Designing an antibody against a bacterial HMG-CoA reductase

Lysines pose an awkward problem for a binder: each ends in a positive charge, yet most of the side chain is greasy. This site on hydroxymethylglutaryl-CoA reductase from a Chloroflexota bacterium sets several of them beside hydrophobic loops, so an antibody Fv faces both kinds of chemistry at once. All structures and binding effects here are computed, not measured.

The target sequence is: MLLIPPALLSKLYVKGSLNCSPENSEFKLKNVLAPSTIIGFEKVEVDGAPYPLDKVLLSKKNSVRLAASVTPQAPFLLNINEEVKVTLEGLKLSPGFHRIALHLESKEVGEVEIPVEDTVWES

The starting Fv is: VH: EVKLHQSGAELVNPGASVKISCKAPGYSFTSSWMEWVKQRPGHGLEWIGEIYPRDGRTNYNEKFKDKATFTADTSSNTAYMQLSSLTSDDSAVYYCAKELFLYWGQGTTVTVSS VL: DIELTQSPSSMYASLGERVTITCKASQDIINFLNWFQQKPGKSPKTLIYHASFLFDGVPSRFSGSGSGQDYSLIISSLEFEDMGIYYCLQIFTEPFTFGGGTKLELK

Computed backbone of the complex, before any changes:
């Protein structure tokens, strides 16, 4: 199995977009690589620990989907040059370096692990 | 649609340096990599490297690491490529591109005088 | 580095002809291959991304196909405005590399 290089997948993350609000953490991805019909999420990890998929929201324009609701019968489309905001409900990140990983399946490219690595700054 | 605007043509002496600019819309400038590409007649298109303007990270094609230097100014949404120690081989059209080459600037012609 | 070999390097074709341009990669790039058109005096313009997907605003007579190492750009019915040079690009791994180009001229 030929794997997509992690360096290439890291280009999807909009660096500096990892942000903590009082109730949630969120970040942005921009699809610059390939059209993606996301047909499921295997897991989302925060600093190596699994995070519940029913607390992960995918937002683009005027629509919001739970990652848990994404199936082959109800896929999530992310077209080229589209942004999606990923919200981790109830997650509050301490200041410092954090690593988030999205493990998902795309109809077009197969299983993918999208790395999101950034620093949360104390304000 | 991301519109990129590059600085004008340059005529420069051998051994000198030149700095080319590329301005992007603010919503695009800091949210993705900017690529730099060289085009010479008979040599096609060559990727020089890239910069992430928000934090200044760079990746250079090894072929160009001693020739090109990238910088970015987020206050003006403008990226720069400096070419040093110019020779006739550096005479080319140089492009900036955004969103992994989906959008291209108009090009900047650099001519190194003989 | 991944080498992309385009064929043919140049060709003549008549209006209305079906044109096929090929790009062979030196290794499997799992469809991370884009196609560009460059008209004289202009910058490149994206036609196809990820081997087969049509970029916004590009006429439907353009299509892309292929997988692994072997990719093609197809113009189903050539129009006068399609004259120019066509390039493939792999974005699978750095350094990103372009094919040598295919010059398409009216017969």

Numbering is sequential along each chain. Antibody residues carry HC or LC, for heavy or light chain, and all others belong to the target. Each candidate modifies the current lead, initially the starting Fv.

Does binding benefit from HC tryptophan 33 to tyrosine, HC tyrosine 52 to phenylalanine, LC isoleucine 30 to asparagine and LC serine 52 to aspartate? No, the prediction is far worse, with no reliable placement of the antibody. The original HC residues lie against Lys11 and Lys15, and LC Ile30 against Leu2 and Ile4, but no single replacement can be blamed.

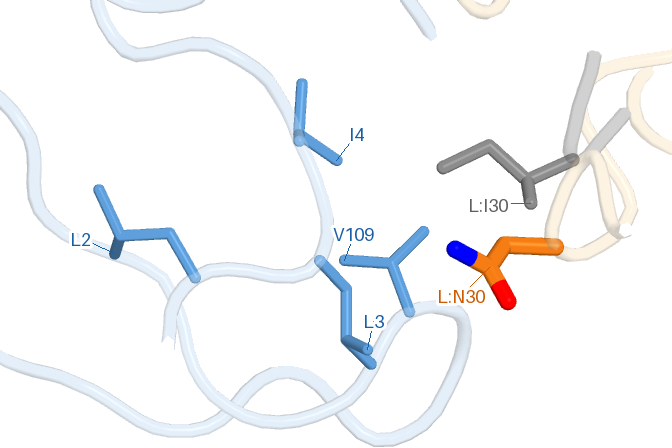
LC isoleucine 30 to asparagine near Leu2, Leu3, Ile4 and Val109, with the old side chain gray, the new one orange and target residues blue. Each close-up shows one of several predicted models, with close polar atoms joined by dashes; the discussion ignores those that don't recur across predictions.

Does binding drop with HC glutamate 50 to tyrosine, LC phenylalanine 32 to leucine, LC tyrosine 49 to methionine and LC phenylalanine 53 to tryptophan? Yes, predicted binding drops steeply, and the pose is uncertain. The candidate removes the acid paired with Lys11 while reshaping the aromatic cover over Ile4, Leu8 and Pro35.

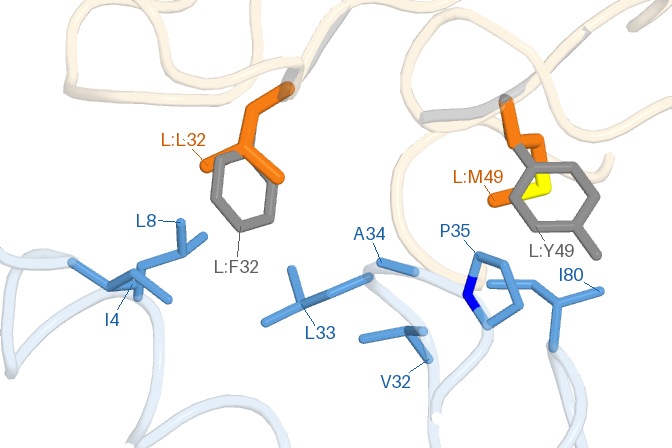
LC phenylalanine 32 to leucine and LC tyrosine 49 to methionine, overlaid on the earlier pose near Ile4, Leu8, Ala34 and Pro35.

Does HC serine 31 to isoleucine improve on the current lead? No, predicted binding declines. In CDR-H1, serine touches Val14 and hydrogen-bonds to Lys30. Isoleucine touches both but has no hydroxyl, suggesting that the hydrogen bond is worth more than added grease.

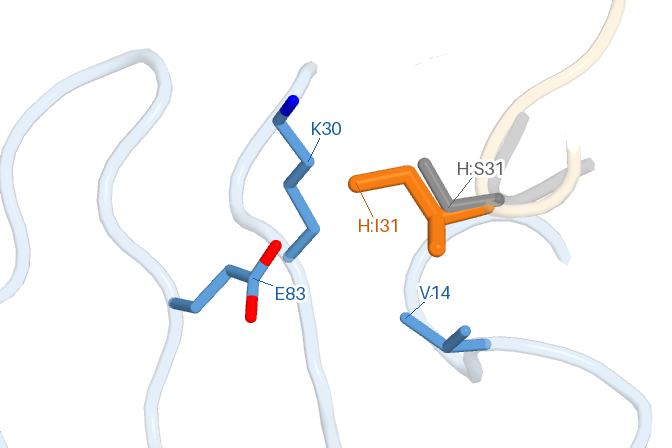
HC serine 31 to isoleucine beside Val14, Lys30 and Glu83.

Is it helpful to combine HC glutamate 99 to aspartate, HC leucine 100 to proline, LC alanine 51 to serine and LC serine 52 to aspartate? No, it is predicted to be very detrimental, leaving no dependable pose. HC Leu100 normally rests against Lys11, Val32 and Leu33. Proline might distort its loop, CDR-H3, though that effect is not isolated.

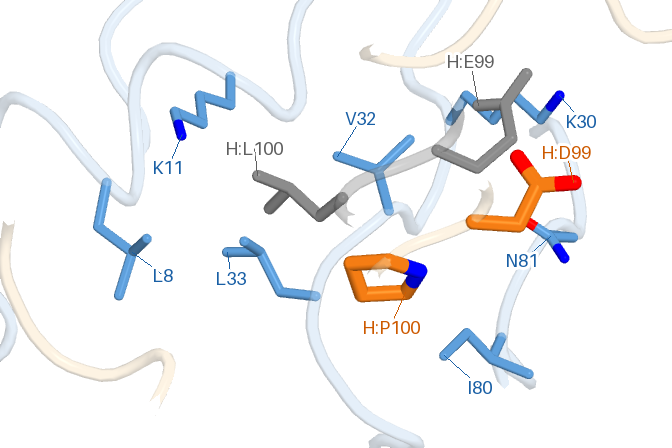
HC leucine 100 to proline and HC glutamate 99 to aspartate near Lys11, Lys30, Val32 and Leu33.

Does binding fall with HC tyrosine 52 to glutamine? No, it is predicted to climb, making this the current lead. Glutamine still lies against Lys15, although tyrosine's hydrogen bond to that backbone disappears, as does the one from HC Arg54 to Gly16. In exchange, HC Arg54 and HC Asp55 close in on Lys15, the aspartate forming a salt bridge. The slimmer side chain may let CDR-H2 settle around the lysine.

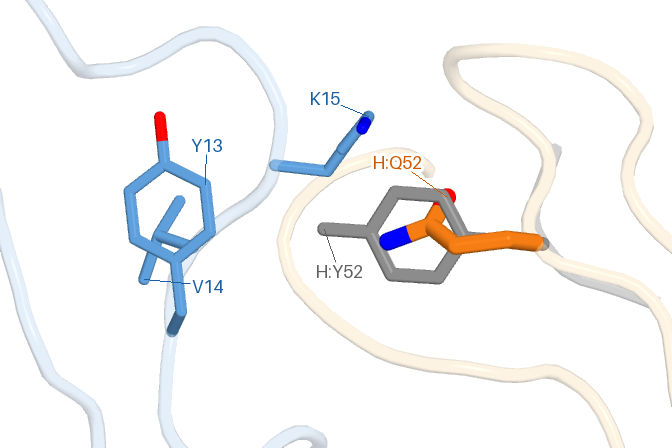
HC tyrosine 52 to glutamine beside Tyr13, Val14 and Lys15.

Is binding improved by HC aspartate 55 to tyrosine with LC isoleucine 91 to valine? No, the modelled decline is large. Tyrosine touches Lys15 and hydrogen-bonds to Asp118, but forfeits the salt bridge. HC Leu100 also loses Val32 and Leu33, while LC position 91 stays peripheral. Either loss could contribute.

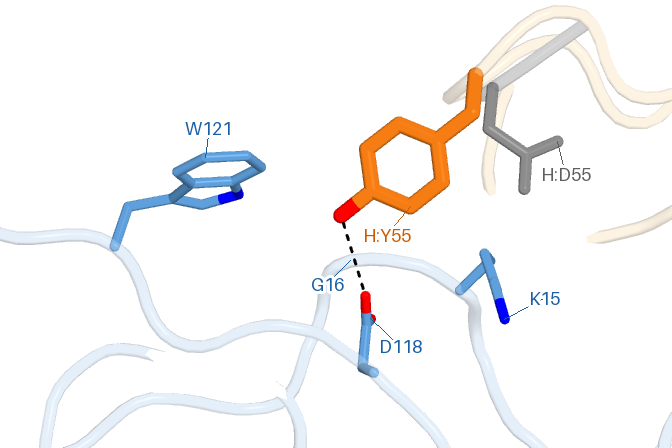
HC aspartate 55 to tyrosine near Lys15, Gly16, Asp118 and Trp121.

Can HC glutamate 50 to threonine with HC leucine 102 to isoleucine be called beneficial? No, the prediction is much poorer. Short, neutral threonine only grazes Lys11, which also loses HC Trp33, and the isoleucine meets Val32 instead of Ile80. HC Ser31 trades its Lys30 hydrogen bond for a backbone one with Lys15, apparently too little compensation.

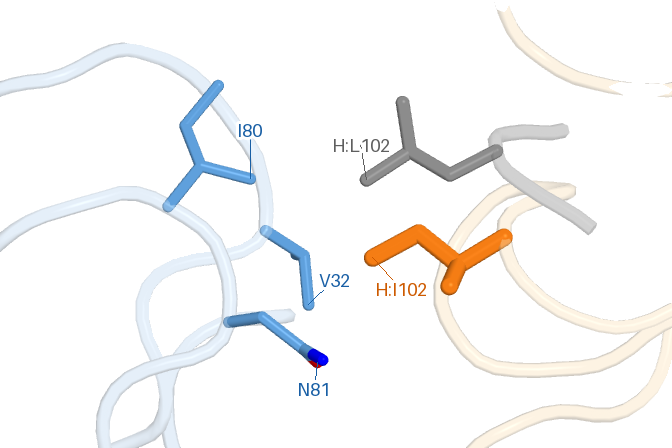
HC leucine 102 to isoleucine among Val32, Ile80 and Asn81.

Does LC phenylalanine 92 to tyrosine weaken binding? No, predicted binding holds about steady, and the current lead stays. This CDR-L3 ring keeps Pro5 and exchanges contact with Leu2 for a hydrogen bond to the Leu3 backbone, seemingly an even trade.

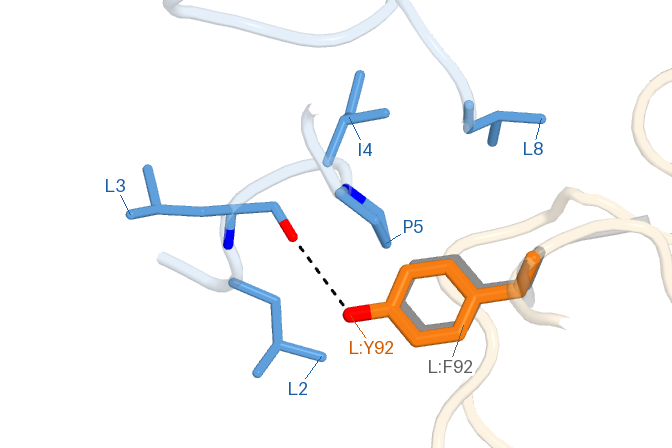
LC phenylalanine 92 to tyrosine near Leu2, Leu3 and Pro5.

Do HC arginine 54 to glycine, HC glutamate 99 to aspartate, HC leucine 100 to phenylalanine and LC phenylalanine 53 to asparagine improve matters? No, computed binding falls sharply. The last three largely keep their partners, but glycine abandons Lys15 and Gly16. HC Gln52 and the HC Asp55 salt bridge also release Lys15, and HC Tyr103 loses its hydrogen bond to Asn81. New hydrogen bonds elsewhere do not appear to cover these losses.

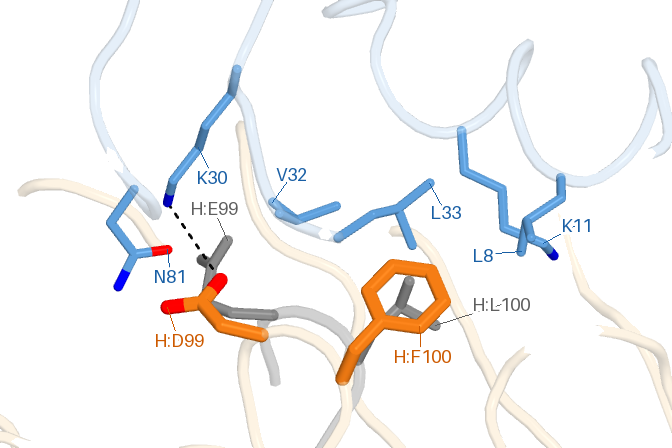
HC leucine 100 to phenylalanine and HC glutamate 99 to aspartate near Lys11, Lys30, Val32 and Leu33.

Is HC glutamate 99 to aspartate with LC isoleucine 30 to leucine an advantage? Yes, it is predicted to be beneficial, and both replacements enter the current lead. The shorter acid keeps the Lys30 salt bridge and Val32 contact. In CDR-L1, leucine reaches Leu2 and Ile4, where isoleucine had come to touch only Leu2. Fuller hydrophobic contact may help, but the credit cannot be divided.

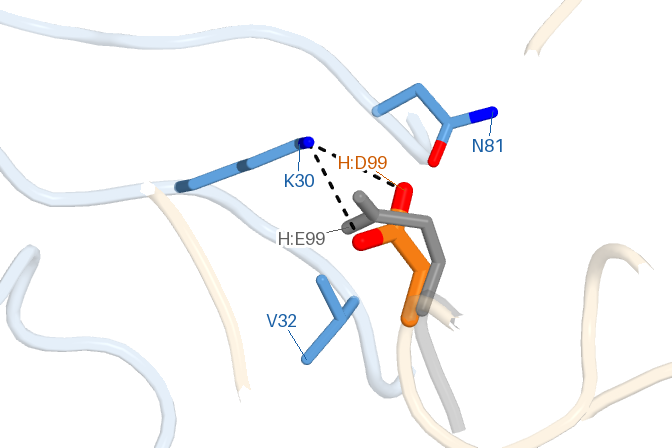
HC glutamate 99 to aspartate beside Lys30, Val32 and Asn81.

Does binding suffer with HC arginine 57 to glutamate, LC leucine 30 to arginine, LC tyrosine 49 to arginine and LC serine 52 to aspartate? No, it climbs in the prediction, and all four are carried forward. LC Arg30 keeps Leu2 and Ile4 while hydrogen-bonding to the Leu2 and Val109 backbones. In the framework, LC Arg49 gives up Ala34, Pro35 and Ile80 for a hydrogen bond to the Val32 backbone, and LC Phe53 picks up Ile80. Neither new acid makes steady contact, but HC Glu57 removes a positive charge near Lys15. Backbone bonding and reduced repulsion are both plausible contributors.

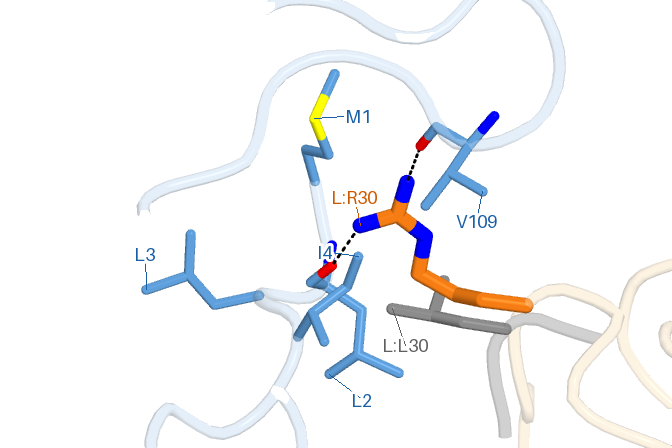
LC leucine 30 to arginine near Leu2, Ile4 and Val109.

Is the current lead bettered by HC aspartate 99 to threonine, LC aspartate 28 to asparagine, LC phenylalanine 32 to leucine and LC phenylalanine 92 to leucine? No, predicted binding is far weaker. Threonine cannot form the Lys30 salt bridge, asparagine merely brushes Leu2, and the leucines lose Leu8 and Leu2 respectively. Charge pairing and hydrophobic cover erode together.

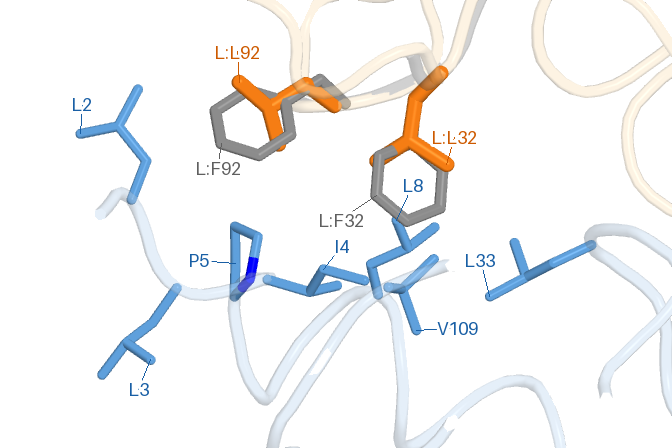
LC phenylalanine 92 to leucine and LC phenylalanine 32 to leucine near Leu2, Ile4, Pro5 and Leu8.

Does the antibody gain from HC serine 31 to asparagine, HC glutamate 50 to glutamine, HC aspartate 99 to tyrosine and LC phenylalanine 92 to leucine? No, the computed effect is severely detrimental, and no trustworthy pose emerges. Removing acids that pair with Lys11 and Lys30 is a likely cause, though not a proven one.

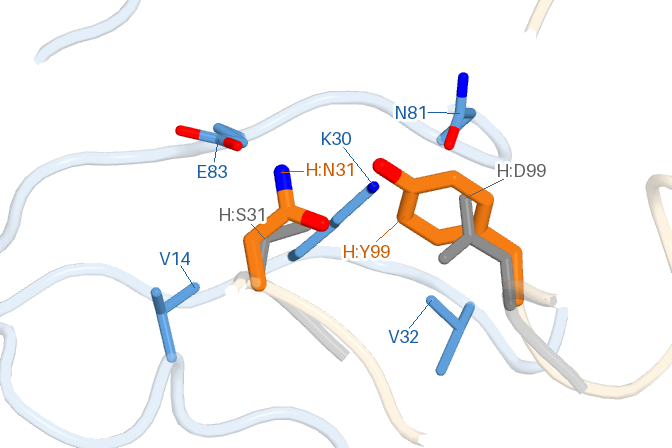
HC serine 31 to asparagine and HC aspartate 99 to tyrosine, overlaid on the earlier pose near Val14, Lys30 and Val32.

Does binding drop with LC arginine 30 to tryptophan? Yes, it is predicted to drop. Arginine's packing and backbone hydrogen bonds vanish, tryptophan finds no steady partner, and LC Asp28 loses Leu2. The rigid ring probably fits poorly where a flexible chain can reach.

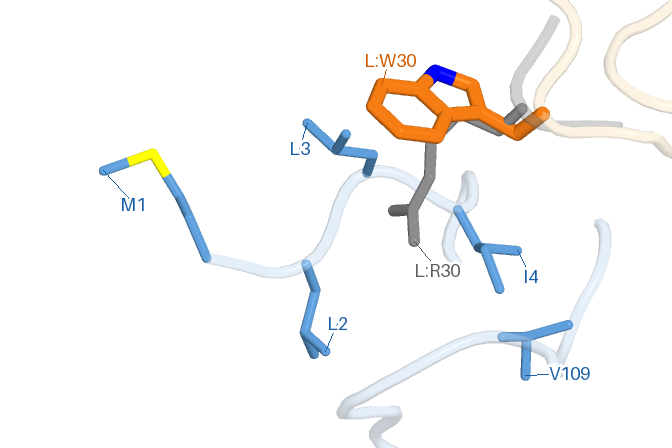
LC arginine 30 to tryptophan near Leu2, Ile4 and Val109.

Does HC glutamate 50 to lysine with LC arginine 30 to tryptophan improve binding? No, predicted binding declines drastically, with the pose unresolved. This is worse than the tryptophan alone, plausibly because a positive charge replaces the acid facing Lys11.

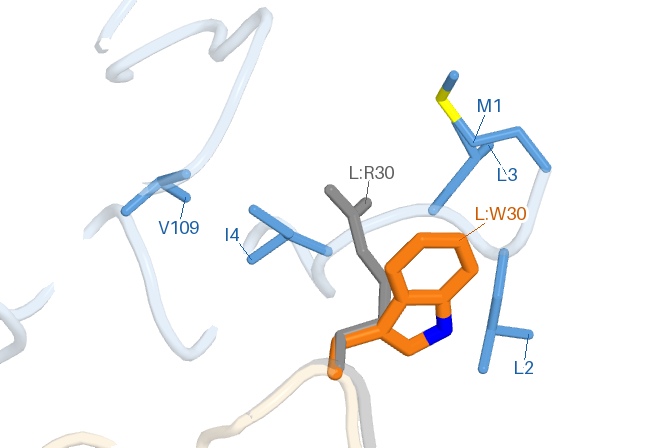
LC arginine 30 to tryptophan, overlaid on the earlier pose near Leu2, Ile4 and Val109.

The best design overall carries HC Gln52, HC Glu57, HC Asp99, LC Arg30, LC Arg49 and LC Asp52. Its modelled interface is confident, and its predicted binding is far better than that of the starting Fv.

Its sequence is: VH: EVKLHQSGAELVNPGASVKISCKAPGYSFTSSWMEWVKQRPGHGLEWIGEIQPRDGETNYNEKFKDKATFTADTSSNTAYMQLSSLTSDDSAVYYCAKDLFLYWGQGTTVTVSS VL: DIELTQSPSSMYASLGERVTITCKASQDIRNFLNWFQQKPGKSPKTLIRHADFLFDGVPSRFSGSGSGQDYSLIISSLEFEDMGIYYCLQIFTEPFTFGGGTKLELK

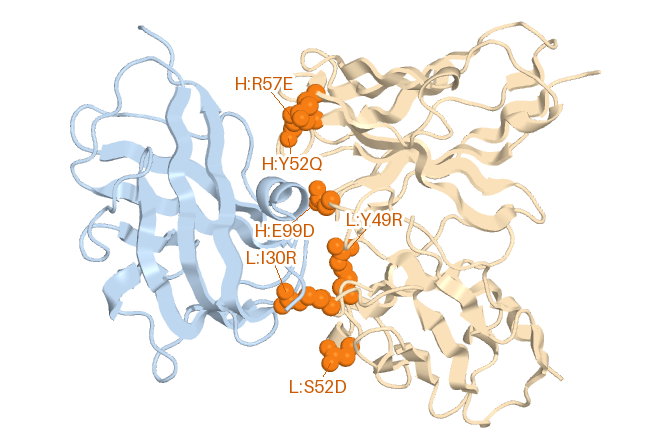
The final complex, with the target pale blue, the antibody pale orange and side chains that differ from the start as orange spheres.

The predictions favor acids facing the target's lysines: HC Glu50 and LC Glu94 for Lys11, HC Asp55 for Lys15, and HC Asp99 for Lys30, helped by the small hydroxyl side chain of HC Ser31. Beside Lys15, glutamine is preferred to tyrosine at HC 52. The hydrophobic patches appear to suit leucine at HC 100, against Val32 and Leu33, and aromatic rings at LC 32 and LC 92, over the target's N-terminal residues. At LC 30, the favored design uses arginine to combine packing with backbone hydrogen bonds.

The predictions argue against isoleucine at HC 31, tryptophan at LC 30 and lysine at HC 50. Every candidate that removes an acid paired with a lysine also fares far worse, although each carries other replacements too.